The target is a transcriptional regulator of the PadR family, possibly one domain of it.

Target sequence: MKVDKSLITGSTTMLVLSLLKDGDKYGYEMIKELEKKSDETFSLKEGTLYPILHGLEVDGMVESYSKESEMGRKRKYYRLTKKGLRLLEEKKEEWNLFASKVNKVLGGSGYALA

Starting antibody Fv (each chain numbered sequentially; H: marks heavy, L: light, and target residues have no prefix): VH: QVQLQESGAEVMKPGASVKISCKATGYTIANYYMEWVKQRPGHGLEWIGEIYLKTGRIYYNEKFKGKATFTADTSSNTAYMQLSSLTSEDSAVYYCARYKLAIDYWGQGTTLTVSS VL: DIELTQSPATLSVTPGDSVSLSCRASQSIDDDLHWYQQKSHESPRLLIKYATRLQSGIPSRFSGSGSGTDFTLSINSVETEDFGMYFCQQDYSHIATFGGGTKLEIK

Structure prediction before any mutation:
């Protein structure tokens, strides 16, 4: 089952920031980890990922540096700044509010789990 | 409930070292920055530095480099700060604190007295 | 380092008065300015985060405003439990700094 692109686009920045909360990563590593964590529901292309990382870096939400990976290749790693952690938490709060209200309109219950 | 419990007050001689502990309950310390702050009468609050355990990233205020050393033990959910080569200038209250969007929880403070 | 200058150093008021406390940054820090209260013999407590956002559990008589370099903490109708020290703090840079504090005391 495919998820509509507009739904994916609305969550992509939050997902990229979330991947970096667990440790510094290079781009391909982020792509692999996202696919693994989402059971391949989300597929992130390099052509989408790197513009997002660039924008986040310009805004001070992530930083980059060069380091050798475990495989011995020199890679551009990204790390989450404290501003990036703030953005991640804000995005998660926005998402939770959005999902809650959408579910409510669809006849779901915000308390159904009692 | 988030709580930060610091180790008890210390009285130390100049030249000694001390290690202050900060045990967290109600959250996992590895998931957030832990801040360390010094408070002396007449000098207000001074940021010592911070540690982010998920990556092992440590930032020290330049003023405290060589004075303070941060460590932590994720299995006991406890952060530590060691102060070395103590002088009377190190007499203060020391706080550990959690950073989540801002410093939202503070330890009760550890009073350190360094006297000759 | 980014310096934060708080004024006044001491503010003497009667319960029921409304007050404003100032914090000025030595450079623009956008909205990365937080306010803390510290009562005698207590740890600091977060009041306002990011200049204007009231922390959960803090009475609505507290509010914050400002951005860039000039920030204000306002207390509408001061209550007796409000007396104590107030500090601003920035984390715009990796080196966090605190203001020198404003003492709010009973007149």

All structures and binding outcomes here are computed predictions, not laboratory measurements.

## Variant 1

Problem: L:Tyr92, in CDR-L3, rests against the target's Lys83. Is L:Y92W expected to increase affinity?

Solution: No; a decrease is expected, and the starting design stays. The variant has no reliable pose, so its contacts are unknown. Tryptophan may be too bulky here.

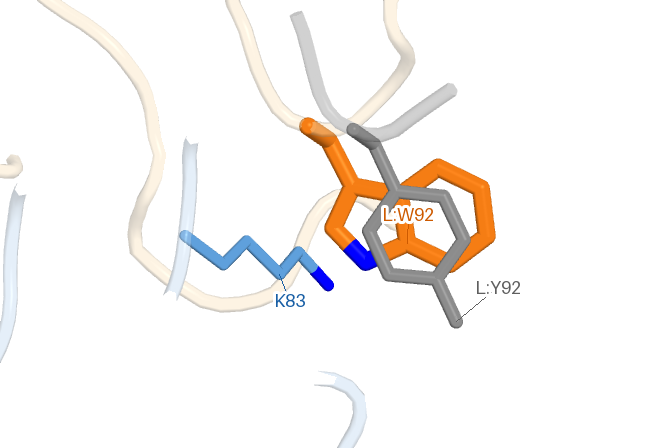
L:Y92W beside target Lys83, with the old side chain in gray, the new in orange and the target in blue. In every panel, a dashed line is a polar contact in that particular model; the text follows the consensus of the predictions, so the two can differ.

## Variant 2

Problem: H:Leu101, in CDR-H3, lies against Arg86 and Glu89. True or false: with H:L101A, predicted binding falls below that of the best design so far.

Solution: True, it is predicted to bind less well, and leucine stays. No dependable pose emerges, but alanine is probably too short to cover the nonpolar stems of those charged side chains.

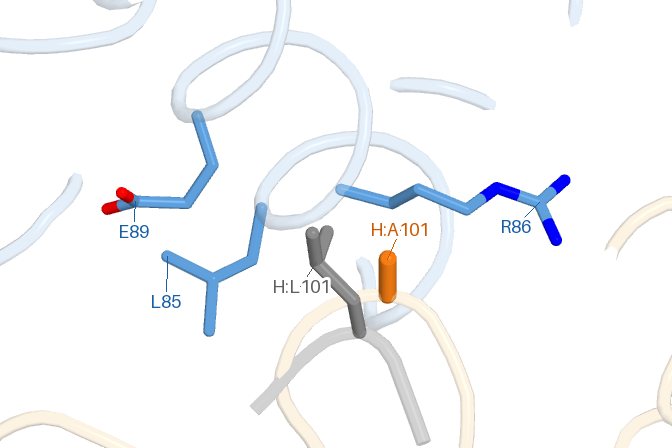
H:L101A with target Leu85, Arg86 and Glu89.

## Variant 3

Problem: H:Arg57, in CDR-H2, forms a salt bridge with Asp24 and leans on Arg79 despite their like charges. I need predicted binding at least as good as the best design so far. Does H:R57S clear that bar?

Solution: No, it falls short and is dropped. Its placement is uncertain. Serine would relieve the repulsion, but it presumably gives up too much contact.

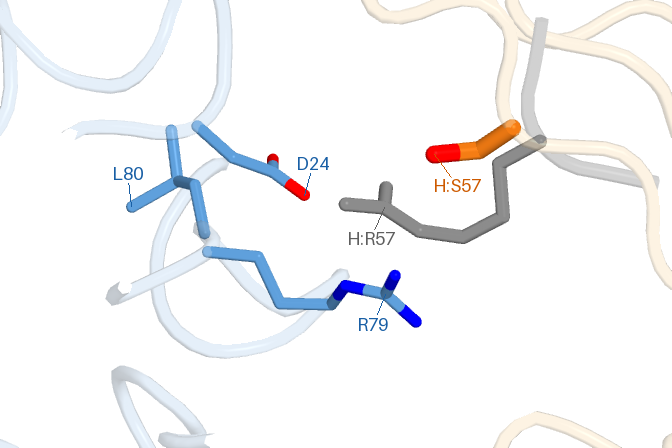
H:R57S with target Asp24, Arg79 and Leu80.

## Variant 4

Problem: L:Tyr92 contacts Lys83. How does L:Y92Q stack up against the best design so far on predicted binding?

Solution: Roughly level, so tyrosine stays. Glutamine only grazes Lys83, which suggests that the ring's packing contributes little.

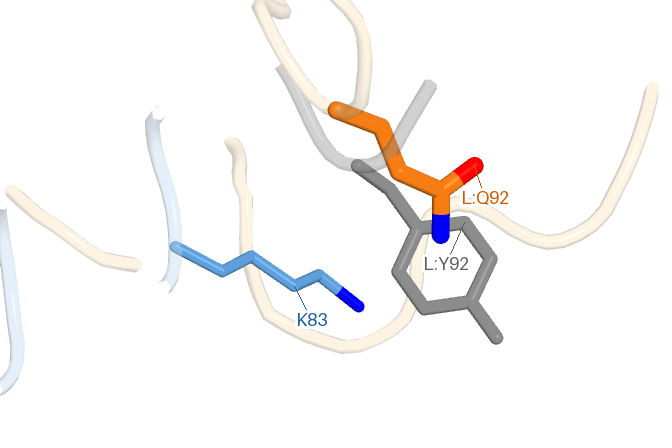
L:Y92Q beside target Lys83.

## Variant 5

Problem: H:Glu35, in CDR-H1, forms a salt bridge with Lys82. Does H:E35D tend to improve or spoil modelled binding?

Solution: It tends to spoil it, and glutamate is retained. The variant cannot be placed with confidence. Aspartate keeps the charge but is one carbon shorter, so it may fail to reach the lysine.

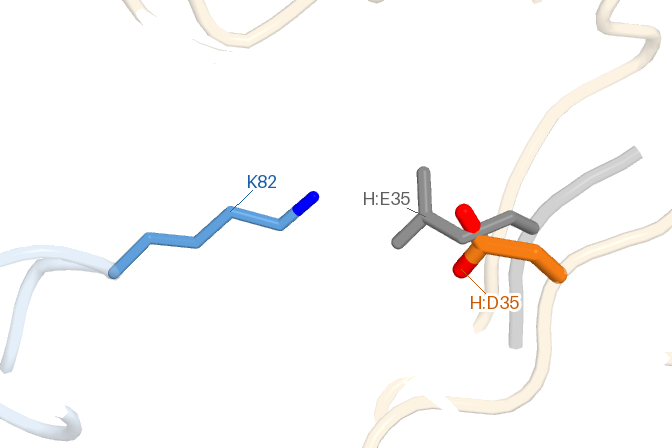
H:E35D beside target Lys82.

## Variant 6

Problem: L:Asp32, in CDR-L1, makes salt bridges with Lys83 and Arg86. If we make L:D32Y, do we lose predicted affinity?

Solution: No, we gain it, and the replacement is carried forward. Tyrosine gives up the salt bridges and lies against Lys83, while H:Leu101 picks up contact with Leu85. Covering the lysine's hydrocarbon stem may be worth more than charge pairs that must compete with water.

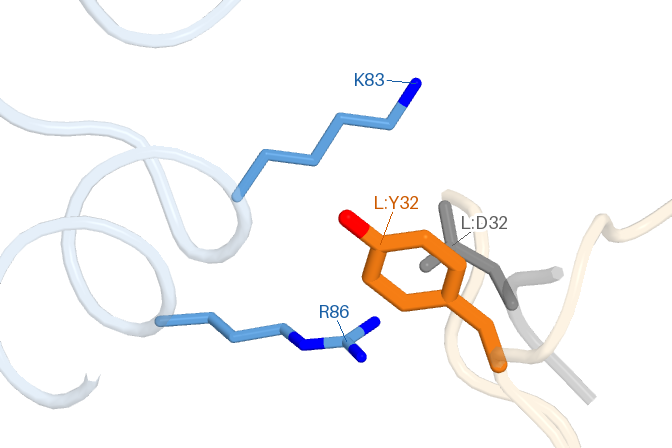
L:D32Y with target Lys83 and Arg86.

## Variant 7

Problem: H:Tyr33, in CDR-H1, sits against Lys82. Is H:Y33W expected to increase affinity?

Solution: No; a decrease is expected, and tyrosine stays. There is no trustworthy pose to inspect, but the larger ring may crowd the space around Lys82.

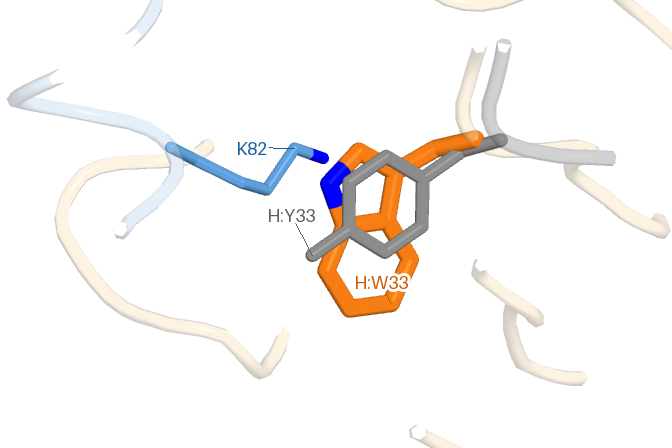
H:Y33W beside target Lys82.

## Variant 8

Problem: H:Arg57 now forms its salt bridge with Glu63 and still presses against the positive Arg79. True or false: with H:R57Y, predicted binding falls below that of the best design so far.

Solution: False; it is predicted to bind better, and the replacement is kept. Tyrosine rests on Arg79, and the backbone of L:Tyr92 gains a hydrogen bond to Lys83. The neutral ring probably removes the repulsion while preserving packing that serine is too small to supply.

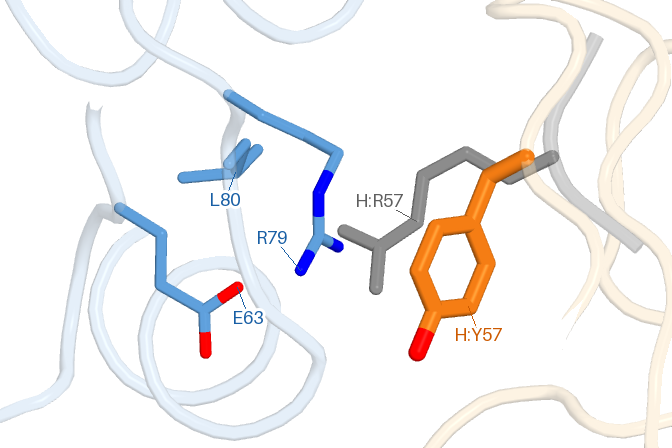
H:R57Y with target Glu63, Arg79 and Leu80.

## Variant 9

Problem: H:Thr55, in CDR-H2, touches Gly23 in a target loop. I need predicted binding that at least matches the best design so far. Does H:T55A clear that bar?

Solution: Yes, and surpasses it, so alanine is carried forward. It only brushes Lys21, Asp22 and Gly23, but H:Tyr57 now packs against Asp24 and hydrogen-bonds to it, and H:Tyr59 hydrogen-bonds to Arg79. The backbone bond from L:Tyr92 to Lys83 is lost. A smaller side chain may let CDR-H2 settle more favorably against the target.

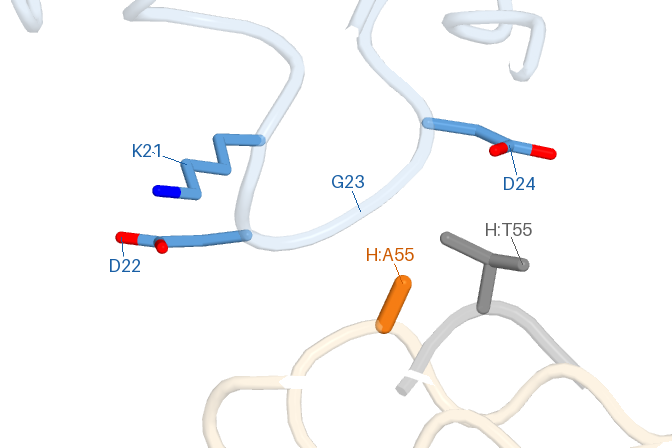
H:T55A with target Lys21, Asp22, Gly23 and Asp24.

## Variant 10

Problem: H:Tyr33 now contacts both Lys82 and Leu85. In this setting, how does H:Y33W stack up against the best design so far on predicted binding?

Solution: Far behind it, and the variant is discarded. Again its pose is unreliable. The changes in CDR-H2 apparently make no room for tryptophan.

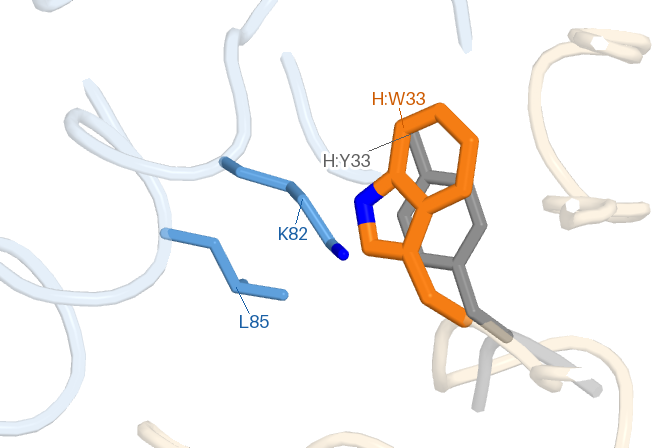
H:Y33W with target Lys82 and Leu85.

## Variant 11

Problem: H:Gly56, in CDR-H2, makes no consistent contact with the target. Could you tell me whether H:G56H tends to improve or spoil modelled binding?

Solution: It spoils it badly, and glycine stays. Histidine scarcely reaches Lys67, while H:Tyr57 loses its packing and hydrogen bond with Asp24, and H:Tyr59 loses its bond to Arg79. Glycine permits backbone shapes that other residues resist, and the loop may need one to position these tyrosines.

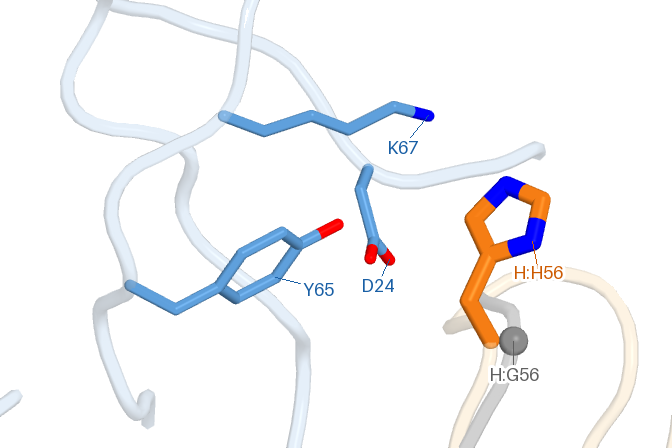
H:G56H with target Asp24, Tyr65 and Lys67, the old binder laid onto the new pose.

## Variant 12

Problem: H:Lys100, in CDR-H3, has no lasting contact with the target. If we make H:K100F, do we lose predicted affinity?

Solution: No, we gain it, and phenylalanine joins the design. Its ring lies against Glu89, although H:Tyr33 loses contact with Leu85. The benefit likely comes from added packing on the target helix, where lysine makes no steady salt bridge despite its complementary charge.

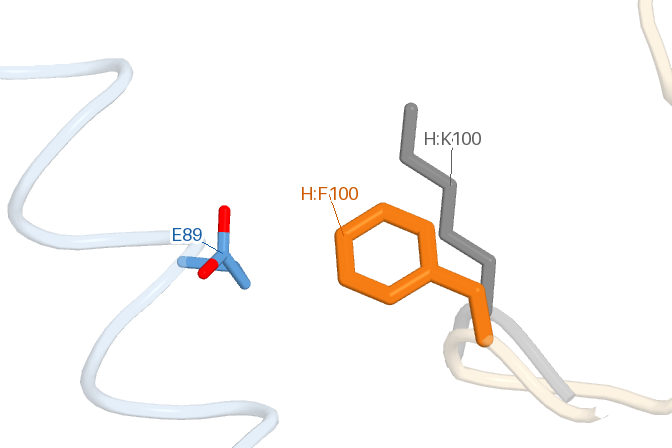
H:K100F beside target Glu89.

## Variant 13

Problem: H:Tyr52, in CDR-H2, hydrogen-bonds to the backbone of Lys21. Is H:Y52F expected to increase affinity?

Solution: No; a decrease is expected, and tyrosine is retained. Lacking the hydroxyl, phenylalanine cannot make that bond and only skims Lys21. H:Tyr57 lets go of Asp24 and H:Tyr59 loses its bond to Arg79, though H:Leu101 gains contact with Leu85. The hydroxyl probably anchors the surrounding loop.

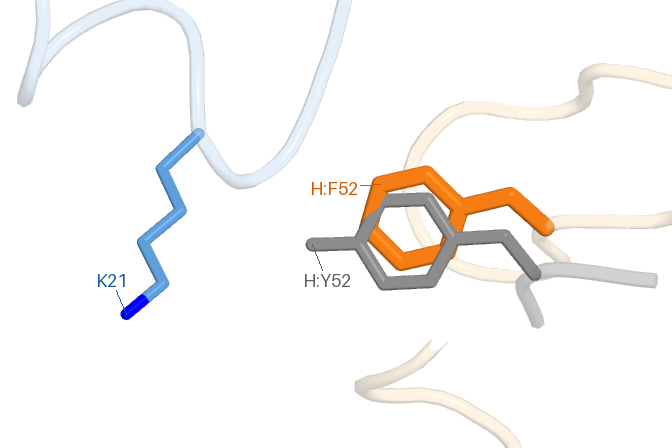
H:Y52F beside target Lys21.

## Variant 14

Problem: With H:Phe100 in place, H:Tyr33 rests on Lys82 alone. True or false: with H:Y33W, predicted binding falls below that of the best design so far.

Solution: True, it is predicted to bind far less well, and tyrosine stays. Once more no credible pose results. A loss in each of these backgrounds suggests a local limit on side-chain size or shape.

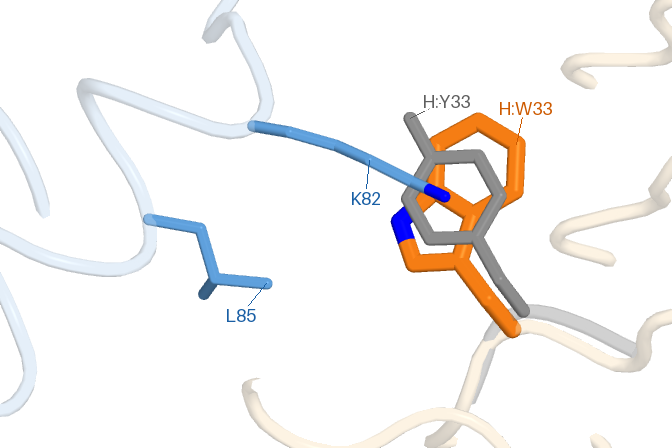
H:Y33W with target Lys82 and Leu85.

## Variant 15

Problem: L:Tyr92 still lies against Lys83. I need predicted binding no weaker than that of the best design so far. Does L:Y92D clear that bar?

Solution: Yes, it roughly matches it, but without a gain it is not adopted. Aspartate forms a salt bridge with Lys83, and H:Tyr33 regains Leu85. The charge pair seems an even trade for the ring's packing, at a position that also accepts glutamine but not the larger tryptophan.

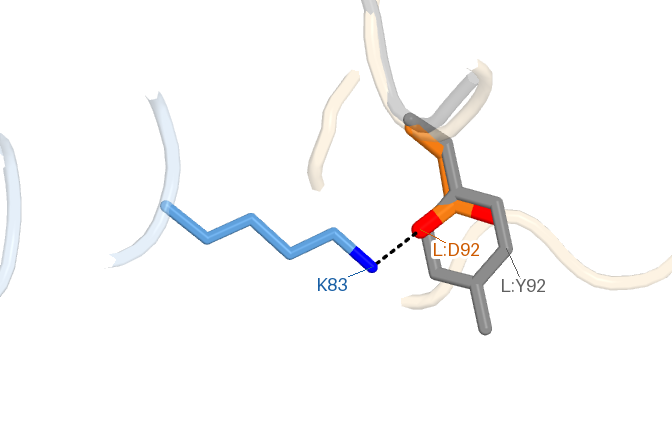
L:Y92D beside target Lys83.

## Variant 16

Problem: H:Tyr99, in CDR-H3, packs against Lys82. How does H:Y99W stack up against the best design so far on predicted binding?

Solution: Ahead of it, and the replacement is kept. Tryptophan spans Lys82 and Leu85, and H:Tyr33 recovers its own contact with Leu85. There appears to be room here for a broader ring to bury more nonpolar surface.

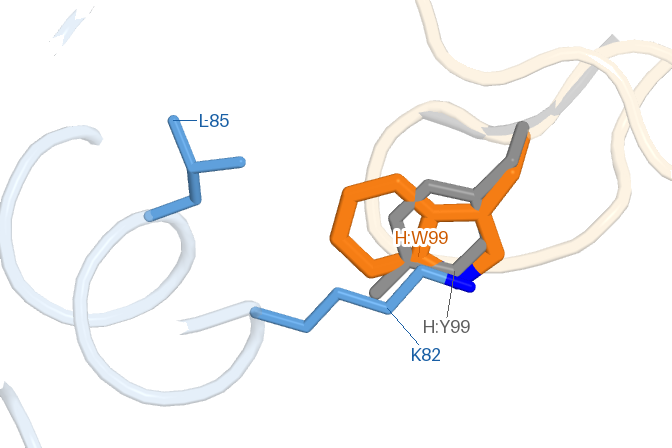
H:Y99W with target Lys82 and Leu85.

## Variant 17

Problem: H:Gly56 still has no stable target contact. With H:Trp99 present, does H:G56H tend to improve or spoil modelled binding?

Solution: It tends to spoil it, so glycine remains. Histidine finds no steady partner, H:Tyr57 loses its packing and hydrogen bond with Asp24, and H:Tyr33 slips off Leu85. As before, the cost is probably indirect, through the shape of CDR-H2.

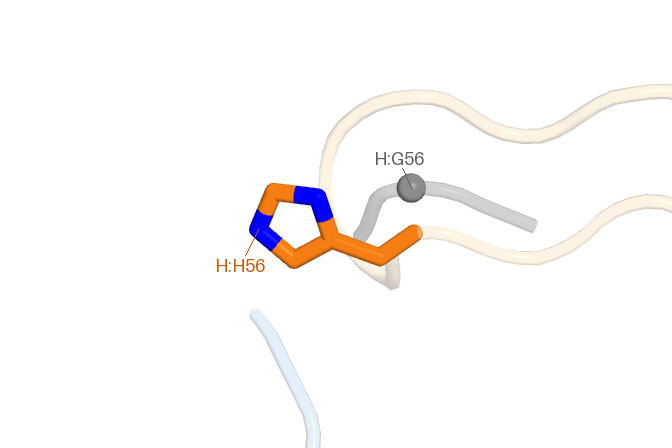
H:G56H, with no target residue close enough to be drawn.

## Variant 18

Problem: L:Ile29, in CDR-L1, does not consistently touch the target. If we make L:I29V, do we lose predicted affinity?

Solution: No, predicted affinity is about the same, and isoleucine stays. Valine makes no regular contact either, so trimming this side chain probably leaves the interface undisturbed.

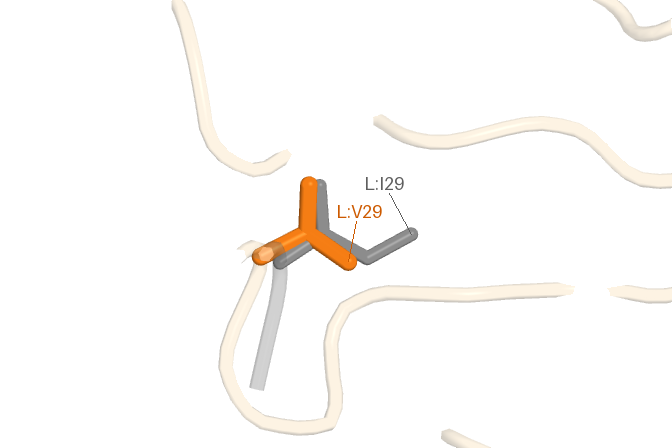
L:I29V, with no target residue near enough to be shown.

## The best design

The best design overall is variant 16, which carries H:T55A/R57Y/Y99W/K100F and L:D32Y. It is predicted to bind far better than the starting design, and its interface is modelled with confidence.

Final sequence: VH: QVQLQESGAEVMKPGASVKISCKATGYTIANYYMEWVKQRPGHGLEWIGEIYLKAGYIYYNEKFKGKATFTADTSSNTAYMQLSSLTSEDSAVYYCARWFLAIDYWGQGTTLTVSS VL: DIELTQSPATLSVTPGDSVSLSCRASQSIDDYLHWYQQKSHESPRLLIKYATRLQSGIPSRFSGSGSGTDFTLSINSVETEDFGMYFCQQDYSHIATFGGGTKLEIK

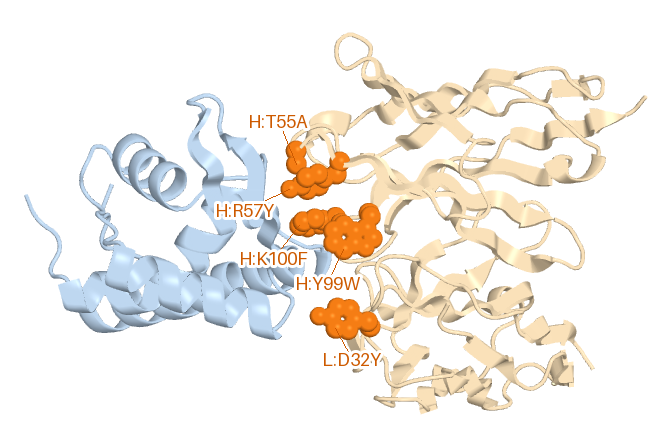
The whole final complex, with the target in pale blue, the binder in pale orange and the side chains that differ from the start as orange spheres.

## What this target wants

The predictions favor large nonpolar and aromatic side chains along the target's helix from Lys82 to Glu90, even though that surface is highly charged. Lys82 appears central: H:Glu35 and H:Glu50 pair with its charge, while H:Tyr33 and H:Trp99 cover it and Leu85. Nearby, L:Tyr32 rests on Lys83, H:Phe100 on Glu89, and H:Leu101 on Arg86 and Glu89. L:Asp31 and L:Tyr50 also engage Arg86, and L:Arg53 pairs with Glu90, though these positions, like H:Glu50, are untested.

Against the target's Lys21 to Asp24 and the strand residue Arg79, the predictions favor a hydrogen-bonding hydroxyl at H:Tyr52 and a neutral ring at H:Tyr57. Small residues at H:Ala55 and H:Gly56 seem to help H:Tyr57 and H:Tyr59 reach their partners. L:Tyr92 is more forgiving, accepting glutamine or aspartate.

The predictions disfavor tryptophan in place of H:Tyr33 or L:Tyr92, histidine in place of H:Gly56, and loss of the H:Tyr52 hydroxyl. They also argue against shortening the side chains that reach the target from H:Glu35, H:Tyr57 and H:Leu101. Added bulk is favored only where there seems to be room for it to lie against the target.